Biochemist: Which surface of the target does this nanobody cover? The target is a bacterial 4-carboxymuconolactone decarboxylase.

Its sequence is: MEERERYSNGLEVRRAVLGDAHVDRALTRANAFNQEFQELITRYAWGEIWTRPGLPRHTRSLITVAMMVALNRPDEFRLHVRAAFNNGVTRDQIKEVLLQTAIYCGVPAANSAFHLAEEVFAQLDKPAP

The starting binder is: DVQLVESGGGLVQPGGSLRLSCAASGRITSRTNLGWFRQAPGKEREFIGAIRGADGIIYYALSEKGRFTISRDNSKNTLYLQMNSLRPEDTAVYYCAALRISDNEEDDYMYWGQGTLVTVSS

A model of the two together, with the target as the first chain:
């Protein structure tokens, strides 16, 4: 697969998973310093890993949410909880992941993740501006 | 608020050139990046490039092959897109965009123009 094609496929997947508004802001914010990094993410996270047929996007979202809890990445956790709904994940399934993380990441990490998820749900429940 | 109005779209033959303009008004500061996107029918929106408000540095999407040039008239807050060697696949609605940069990336806000249609056809 040519690198340009991998980039184009990656951008399609990135938009489908994270949403058009998020991607538009990220592309417009990028600059000469981080441009190659943003391109690497688009090509190899979104264009290579997220397109592999071995796991569906739904499953990949659940895994990613769990990793964000484990690594203590609150900004990325909020992003991927929001994104998970674009991949068919339900709020009940988010709850199941967070319960799993209580056992394998620890109760304080899971407690923080529950609070962050509640914030995301509250934001999603607000009327559009 | 920021308002953006594109102009200059139209019908052009393959190999031709076209210059798009975007009149920007409202709160344009050093924390406002201005850029161009396009969207062809049935395709995802595509980033073309942007000018960074803080220092005027212009950057282009990786997919850009050097046929398009972005520039800005500082005195008029007008953003330009010079498109050369146009091809049928360049047919799209072209959008001007403004990103208001916040200290927290999650608080960034994006403004859009209405778009201007460019058709490249024989």
């Amino acid at each position: 697969m040519e690198e340009r094609e991998r980039y184009s496929n990656g951008l399609e997947v990135r938009r489908a998973v994270l949403g058009d508004a998020h991607v538009d802001r990220a592309l417009t914010r990028a600059n000469a310093f981080n441009q190659e990094f943003q391109e690497l993410i688009t090509r190899y996270a979104w264009g290579e890993i997220w397109t592999r047929p071995g796991l569906p996007r739904h499953t990949r979202s659940l895994i990613t949410v769990a990793m964000m809890v484990a690594l203590n990445r609150p900004d990325e956790f909020r992003l991927h909880v929001r994104a998970a709904f674009n991949n068919g994940v339900t709020r009940d399934q988010i709850k199941e992941v967070l319960l799993q993380t209580a056992i394998y990441c620890g109760v304080p990490a899971a407690n923080s993740a529950f609070h962050l998820a509640e914030e995301v749900f509250a934001q999603l429940d607000k009327p559009a501006p | 608020d920021v308002q953006l109005v594109e102009s200059g779209g139209g019908l052009v033959q393959p190999g031709g050139s076209l210059r798009l303009s975007c009149a920007a008004s409202g709160r344009i500061t050093s924390r406002t990046n201005l850029g161009w996107f396009r969207q062809a029918p049935g395709k995802e929106r595509e980033f073309i490039g942007a000018i960074r408000g803080a220092d005027g540095i212009i950057y282009y999407a990786l997919s850009e092959k050097g046929r398009f040039t972005i520039s800005r008239d500082n005195s008029k807050n007008t953003l330009y897109l010079q498109m050369n060697s146009l091809r049928p696949e360049d047919t799209a609605v072209y959008y001007c965009a403004a990103l208001r940069i916040s200290d927290n990336e999650e608080d960034d806000y994006m403004y859009w123009g209405q778009g201007t249609l460019v058709t490249v056809s024989s």

Structural biologist: Mainly a helix carrying the target's Asp24, Arg25, Leu27, Thr28 and Arg29, and the loop from Ala30 that follows. The binder's CDR3 also reaches a helix around target Asp75. Numbering is sequential along each chain, not by an antibody scheme. Nothing here is measured in a lab: structures and outcomes alike are computed. Each variant is compared with the template, the best design so far.

Biochemist: Can you tell me whether changing the binder's Ser102 to Asp improves affinity?

Structural biologist: No, predicted affinity drops. Ser102, in CDR3, hydrogen-bonds through its backbone to target Arg29, and the variant has no reliable pose. Asp could make the same backbone bond, so the contacts don't explain the loss.

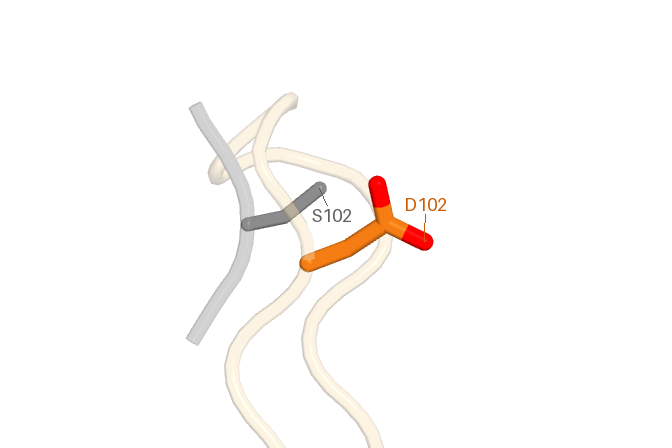
Ser102 to Asp, with the old side chain gray and the new one orange; target residues, blue in other close-ups, are too distant to appear. Only one of the repeated predictions is pictured each time, with dashes for its possible hydrogen bonds; the discussion ignores those that don't recur across predictions.

Biochemist: Would you expect Ala50 to Phe to destabilise the complex?

Structural biologist: Yes, it is likely destabilised severely. Ala50, in CDR2, only grazes target Thr28, and with Phe the binder cannot be placed with confidence. There is probably no room for a ring.

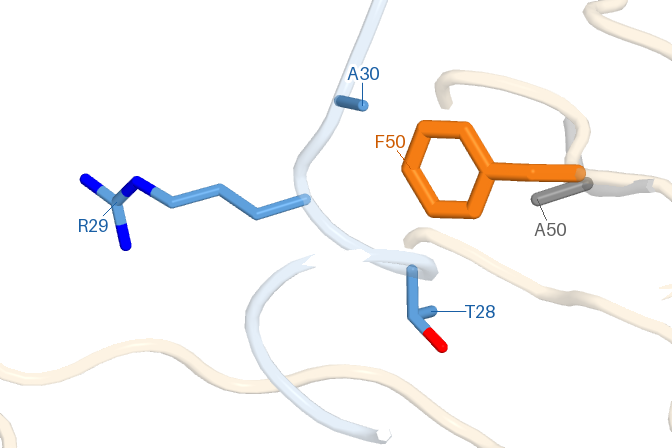
Ala50 to Phe, laid onto the template's pose, with target Thr28, Arg29 and Ala30.

Biochemist: Does Tyr59 to Phe raise, lower or preserve binding?

Structural biologist: It preserves predicted binding. Tyr59, in CDR2, hydrogen-bonds to the backbone of target Thr28 and Ala30 and rests against Ala30 and Asn31. Phe keeps only the Ala30 packing, while binder Phe47 gains contact with target Thr28. The hydroxyl seems dispensable in this template, but with no gain, Tyr stays.

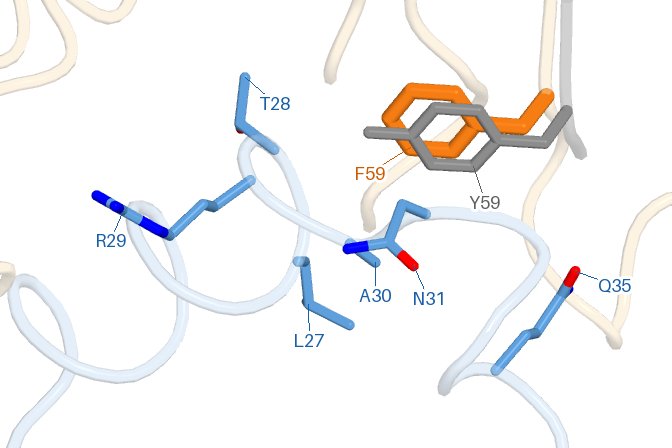
Tyr59 to Phe, with target Thr28, Ala30 and Asn31 among the residues drawn.

Biochemist: Should I prioritize Met110 to Thr when choosing binders to make?

Structural biologist: No, predicted binding falls sharply. Met110, in CDR3, lies across target Asp24, Arg25 and Thr28, and the variant finds no convincing fit. Short, branched Thr probably cannot span that stretch of helix.

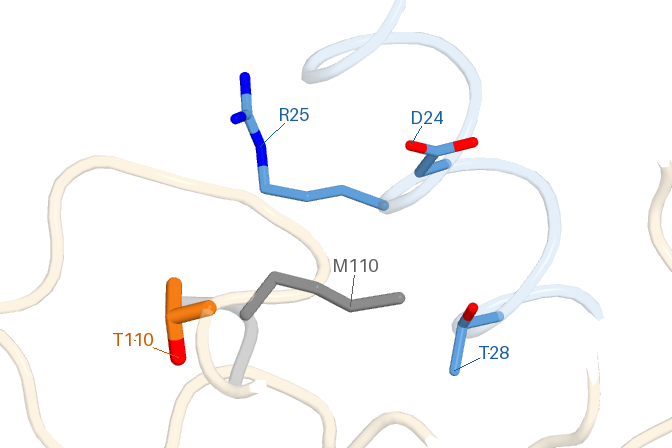
Met110 to Thr, laid onto the template's pose, with target Asp24, Arg25 and Thr28.

Biochemist: Does Glu106 to Tyr improve affinity?

Structural biologist: Yes, predicted affinity improves. Glu106, in CDR3, forms a salt bridge with target Arg78 but sits near the like charge of Asp75. Tyr gives up the bridge, packs against target Asp75 and Glu76, and hydrogen-bonds to Glu76. Binder Asn104 also gains a hydrogen bond to Asp75, and a close approach between binder Arg45 and target Arg15 disappears. A neutral hydrogen-bond donor seems to suit this acidic patch. This variant becomes the template.

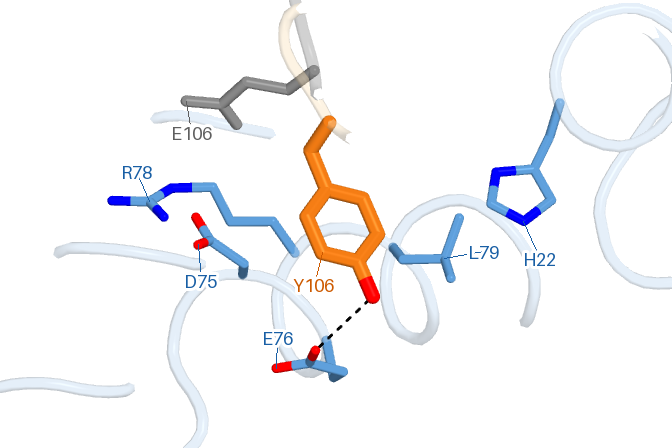
Glu106 to Tyr, with target His22, Asp75, Glu76, Arg78 and Leu79.

Biochemist: Would Leu99 to Tyr destabilise the complex?

Structural biologist: Yes, a large loss of stability is predicted. Leu99, in CDR3, nestles among target Arg25, Thr28 and Arg29. Tyr leaves the pose uncertain, perhaps because its ring is too large for that niche.

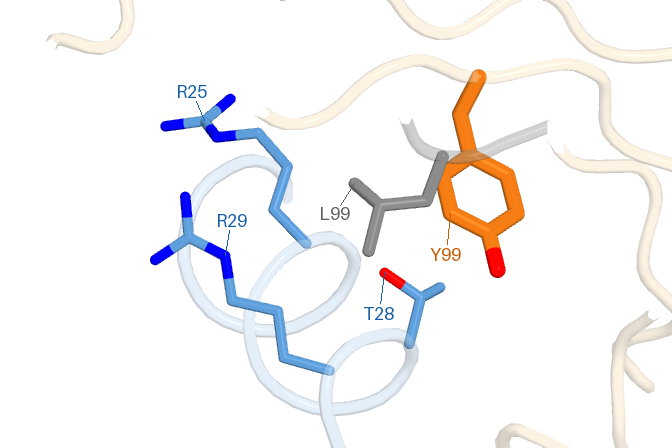
Leu99 to Tyr, with target Arg25, Thr28 and Arg29.

Biochemist: Does Asn33 to Asp raise binding, lower it or leave it alone?

Structural biologist: It lowers predicted binding greatly. Asn33, in CDR1, hydrogen-bonds to the backbone of target Thr28, and the variant has no dependable pose. An amide can donate a hydrogen bond to a backbone carbonyl, whereas a carboxylate cannot, which may explain the loss.

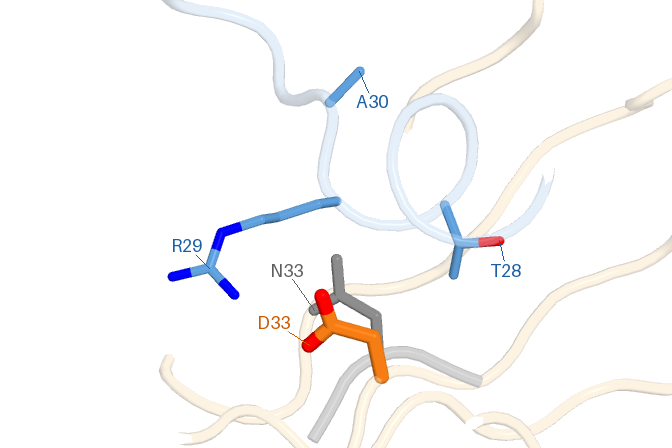
Asn33 to Asp, with target Thr28, Arg29 and Ala30.

Biochemist: Is Leu99 to Lys worth prioritizing?

Structural biologist: No, computed binding falls steeply. Leu's packing against target Arg25, Thr28 and Arg29 gives way to an unresolved arrangement. Lys would put a positive charge beside two arginines, where a nonpolar side chain probably sits more comfortably.

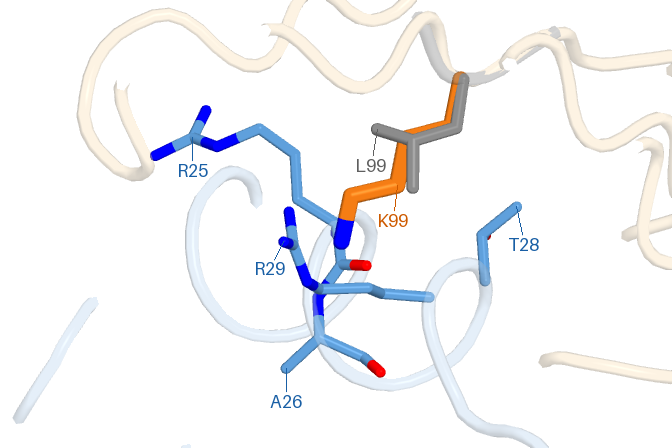
Leu99 to Lys, laid onto the template's pose, with target Arg25, Ala26, Thr28 and Arg29.

Biochemist: Can you tell me whether Met110 to Gln improves affinity?

Structural biologist: No, predicted affinity drops a long way. Met covers target Asp24, Arg25 and Thr28, whereas Gln yields no trustworthy placement. Gln has roughly Met's reach, so taken with Thr, it suggests that nonpolar character matters and length alone is not enough.

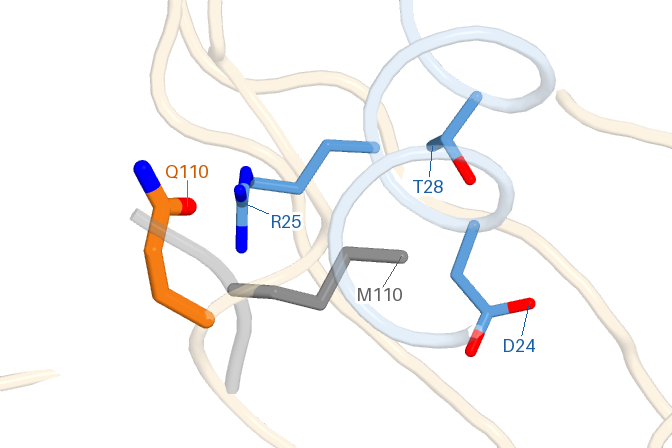
Met110 to Gln, laid onto the template's pose, with target Asp24, Arg25 and Thr28.

Biochemist: Do you expect Leu99 to Thr to destabilise the complex?

Structural biologist: Yes, it is likely much less stable. No clear pose emerges, and Thr may be too short and polar to replace Leu against target Arg25, Thr28 and Arg29. With Tyr and Lys, that points to a need for both Leu's shape and its hydrophobicity.

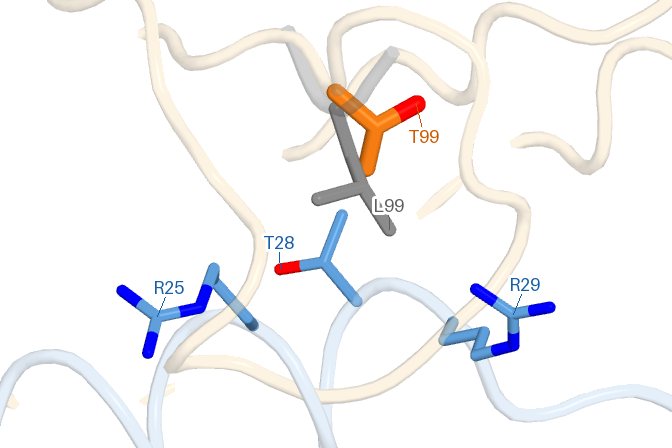
Leu99 to Thr, laid onto the template's pose, with target Arg25, Thr28 and Arg29.

Biochemist: Does Arg52 to Asn raise, lower or preserve binding?

Structural biologist: It raises predicted binding greatly. Arg52, in CDR2, leans on target Asn31, whereas Asn hydrogen-bonds to the backbone of Ala30. Binder Ala50 now packs against target Thr28, and binder Tyr59 bonds to the backbone of target Ala32. Binder Glu44 trades one like-charged target neighbour, Glu12, for another, Asp20. The shorter side chain plausibly lets CDR2 settle against the loop. This variant, which keeps Tyr106, becomes the template.

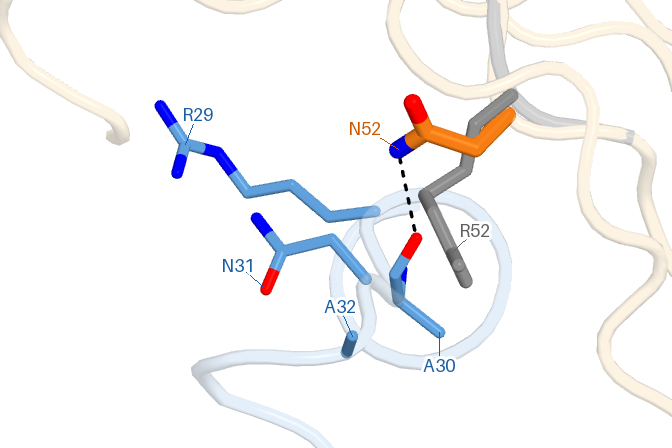
Arg52 to Asn, with target Arg29, Ala30, Asn31 and Ala32.

Biochemist: Should I prioritize Tyr106 to Gly?

Structural biologist: No, predicted binding falls. Tyr's contacts with target Asp75 and Glu76 vanish, and Gly makes no lasting ones. The hydrogen bonds from binder Ser102 to target Arg29 and binder Asn104 to target Asp75 also go, so the ring may help position the rest of CDR3.

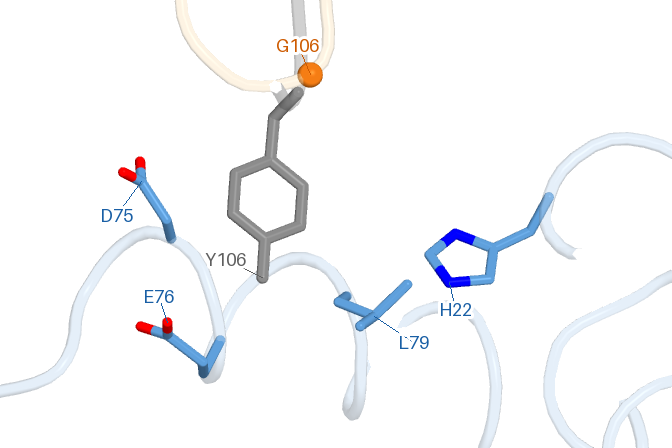
Tyr106 to Gly, with target His22, Asp75, Glu76 and Leu79.

Biochemist: Is affinity improved by Leu34 to Met?

Structural biologist: No, modelled affinity drops. Leu34, in CDR1, has no persistent target contact. Met just brushes target Thr28, and binder Ser102 loses its bond to target Arg29. The effect may be indirect, through the nanobody's own packing.

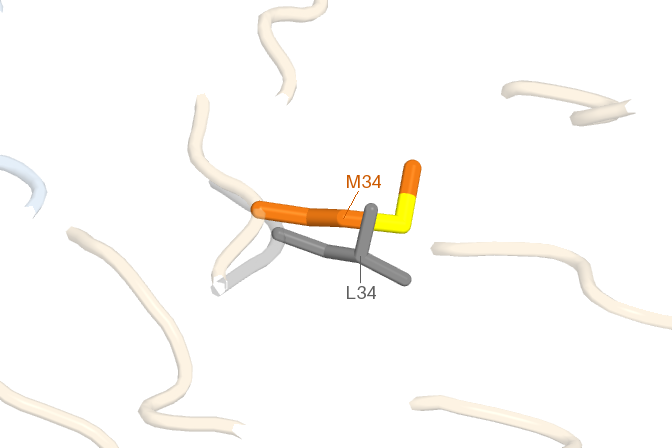
Leu34 to Met, with no target residue near enough to draw.

Biochemist: Would you expect Ser102 to Lys to destabilise the complex?

Structural biologist: No, stability likely stays about the same. Lys keeps the backbone hydrogen bond to target Arg29, which needs no particular side chain. Asp may have fared worse in the earlier template because it adds negative charge to an already acidic CDR3. The template keeps Ser.

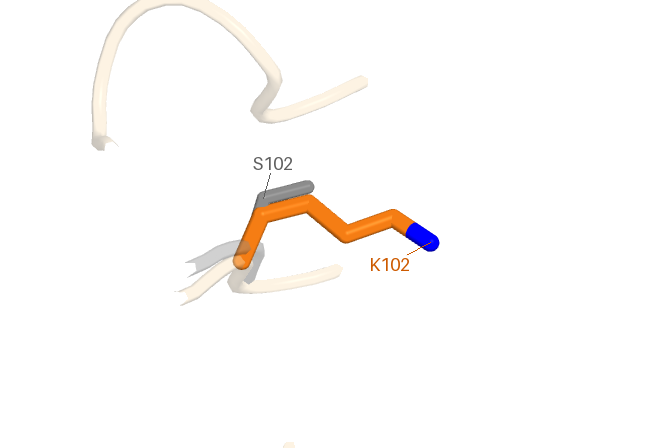
Ser102 to Lys, with no target residue near enough to draw.

Biochemist: Which way does Asn104 to Asp move binding, if at all?

Structural biologist: It lowers predicted binding. Asn104, in CDR3, hydrogen-bonds to target Asp75. Asp replaces that bond with two negative charges close together, which probably repel.

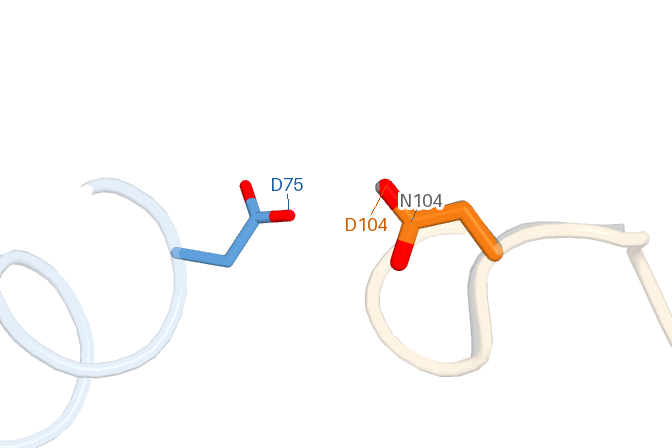
Asn104 to Asp, with target Asp75.

Biochemist: Should Tyr106 to Asn be a priority?

Structural biologist: No, binding is expected to fall. Where Tyr engages target Asp75 and Glu76, Asn only skims Asp75. Binder Ser102 and Asn104 lose their hydrogen bonds, as with Gly, although binder Lys65 gains contact with target Arg4. Being neutral seems insufficient without Tyr's reach and surface.

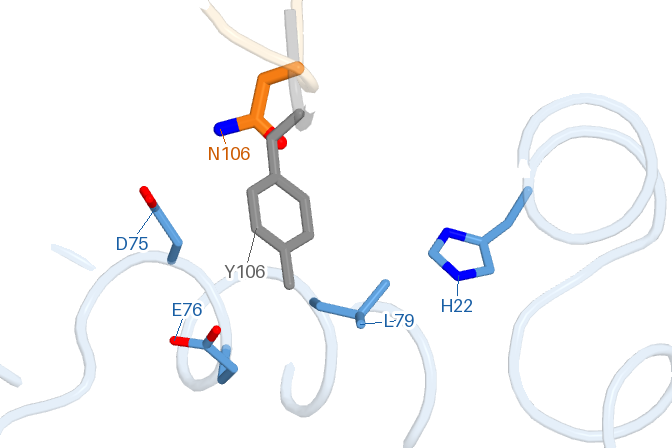
Tyr106 to Asn, with target His22, Asp75, Glu76 and Leu79.

Biochemist: Which design ranks highest overall?

Structural biologist: The one carrying Glu106 to Tyr and Arg52 to Asn. Its predicted binding is far better than the starting binder's, with moderate confidence in the modelled interface.

Its sequence is: DVQLVESGGGLVQPGGSLRLSCAASGRITSRTNLGWFRQAPGKEREFIGAINGADGIIYYALSEKGRFTISRDNSKNTLYLQMNSLRPEDTAVYYCAALRISDNEYDDYMYWGQGTLVTVSS

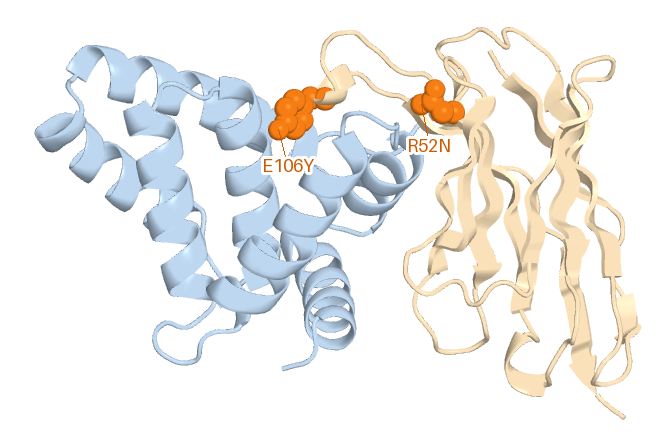
The whole final complex, with the target pale blue, the binder pale orange, and the changed side chains, Asn52 and Tyr106, as orange spheres.

Biochemist: So what does this target want from a binder?

Structural biologist: The predictions favor well-fitted nonpolar side chains against the target helix from Asp24 to Arg29: the binder's Leu99 and Met110, with a small Ala50. Around them, binder Phe37, Phe47 and Trp112 add packing, while Arg45 and Asp108 form salt bridges with target Asp24 and Arg29 respectively, though no variant tests these.

They also favor neutral amides at binder positions 33 and 52 to hydrogen-bond to the target's backbone, and uncharged donors, Asn104 and the larger Tyr106, facing target Asp75 and Glu76. Binder position 59 tolerates Phe in the starting design, and 102 tolerates Lys in the best one.

In the binder, they disfavor bulk at 50, aromatic or polar replacements at 99, polar ones at 110, small residues at 106, Met at 34, and negative charge at 33, 102, 104 or 106.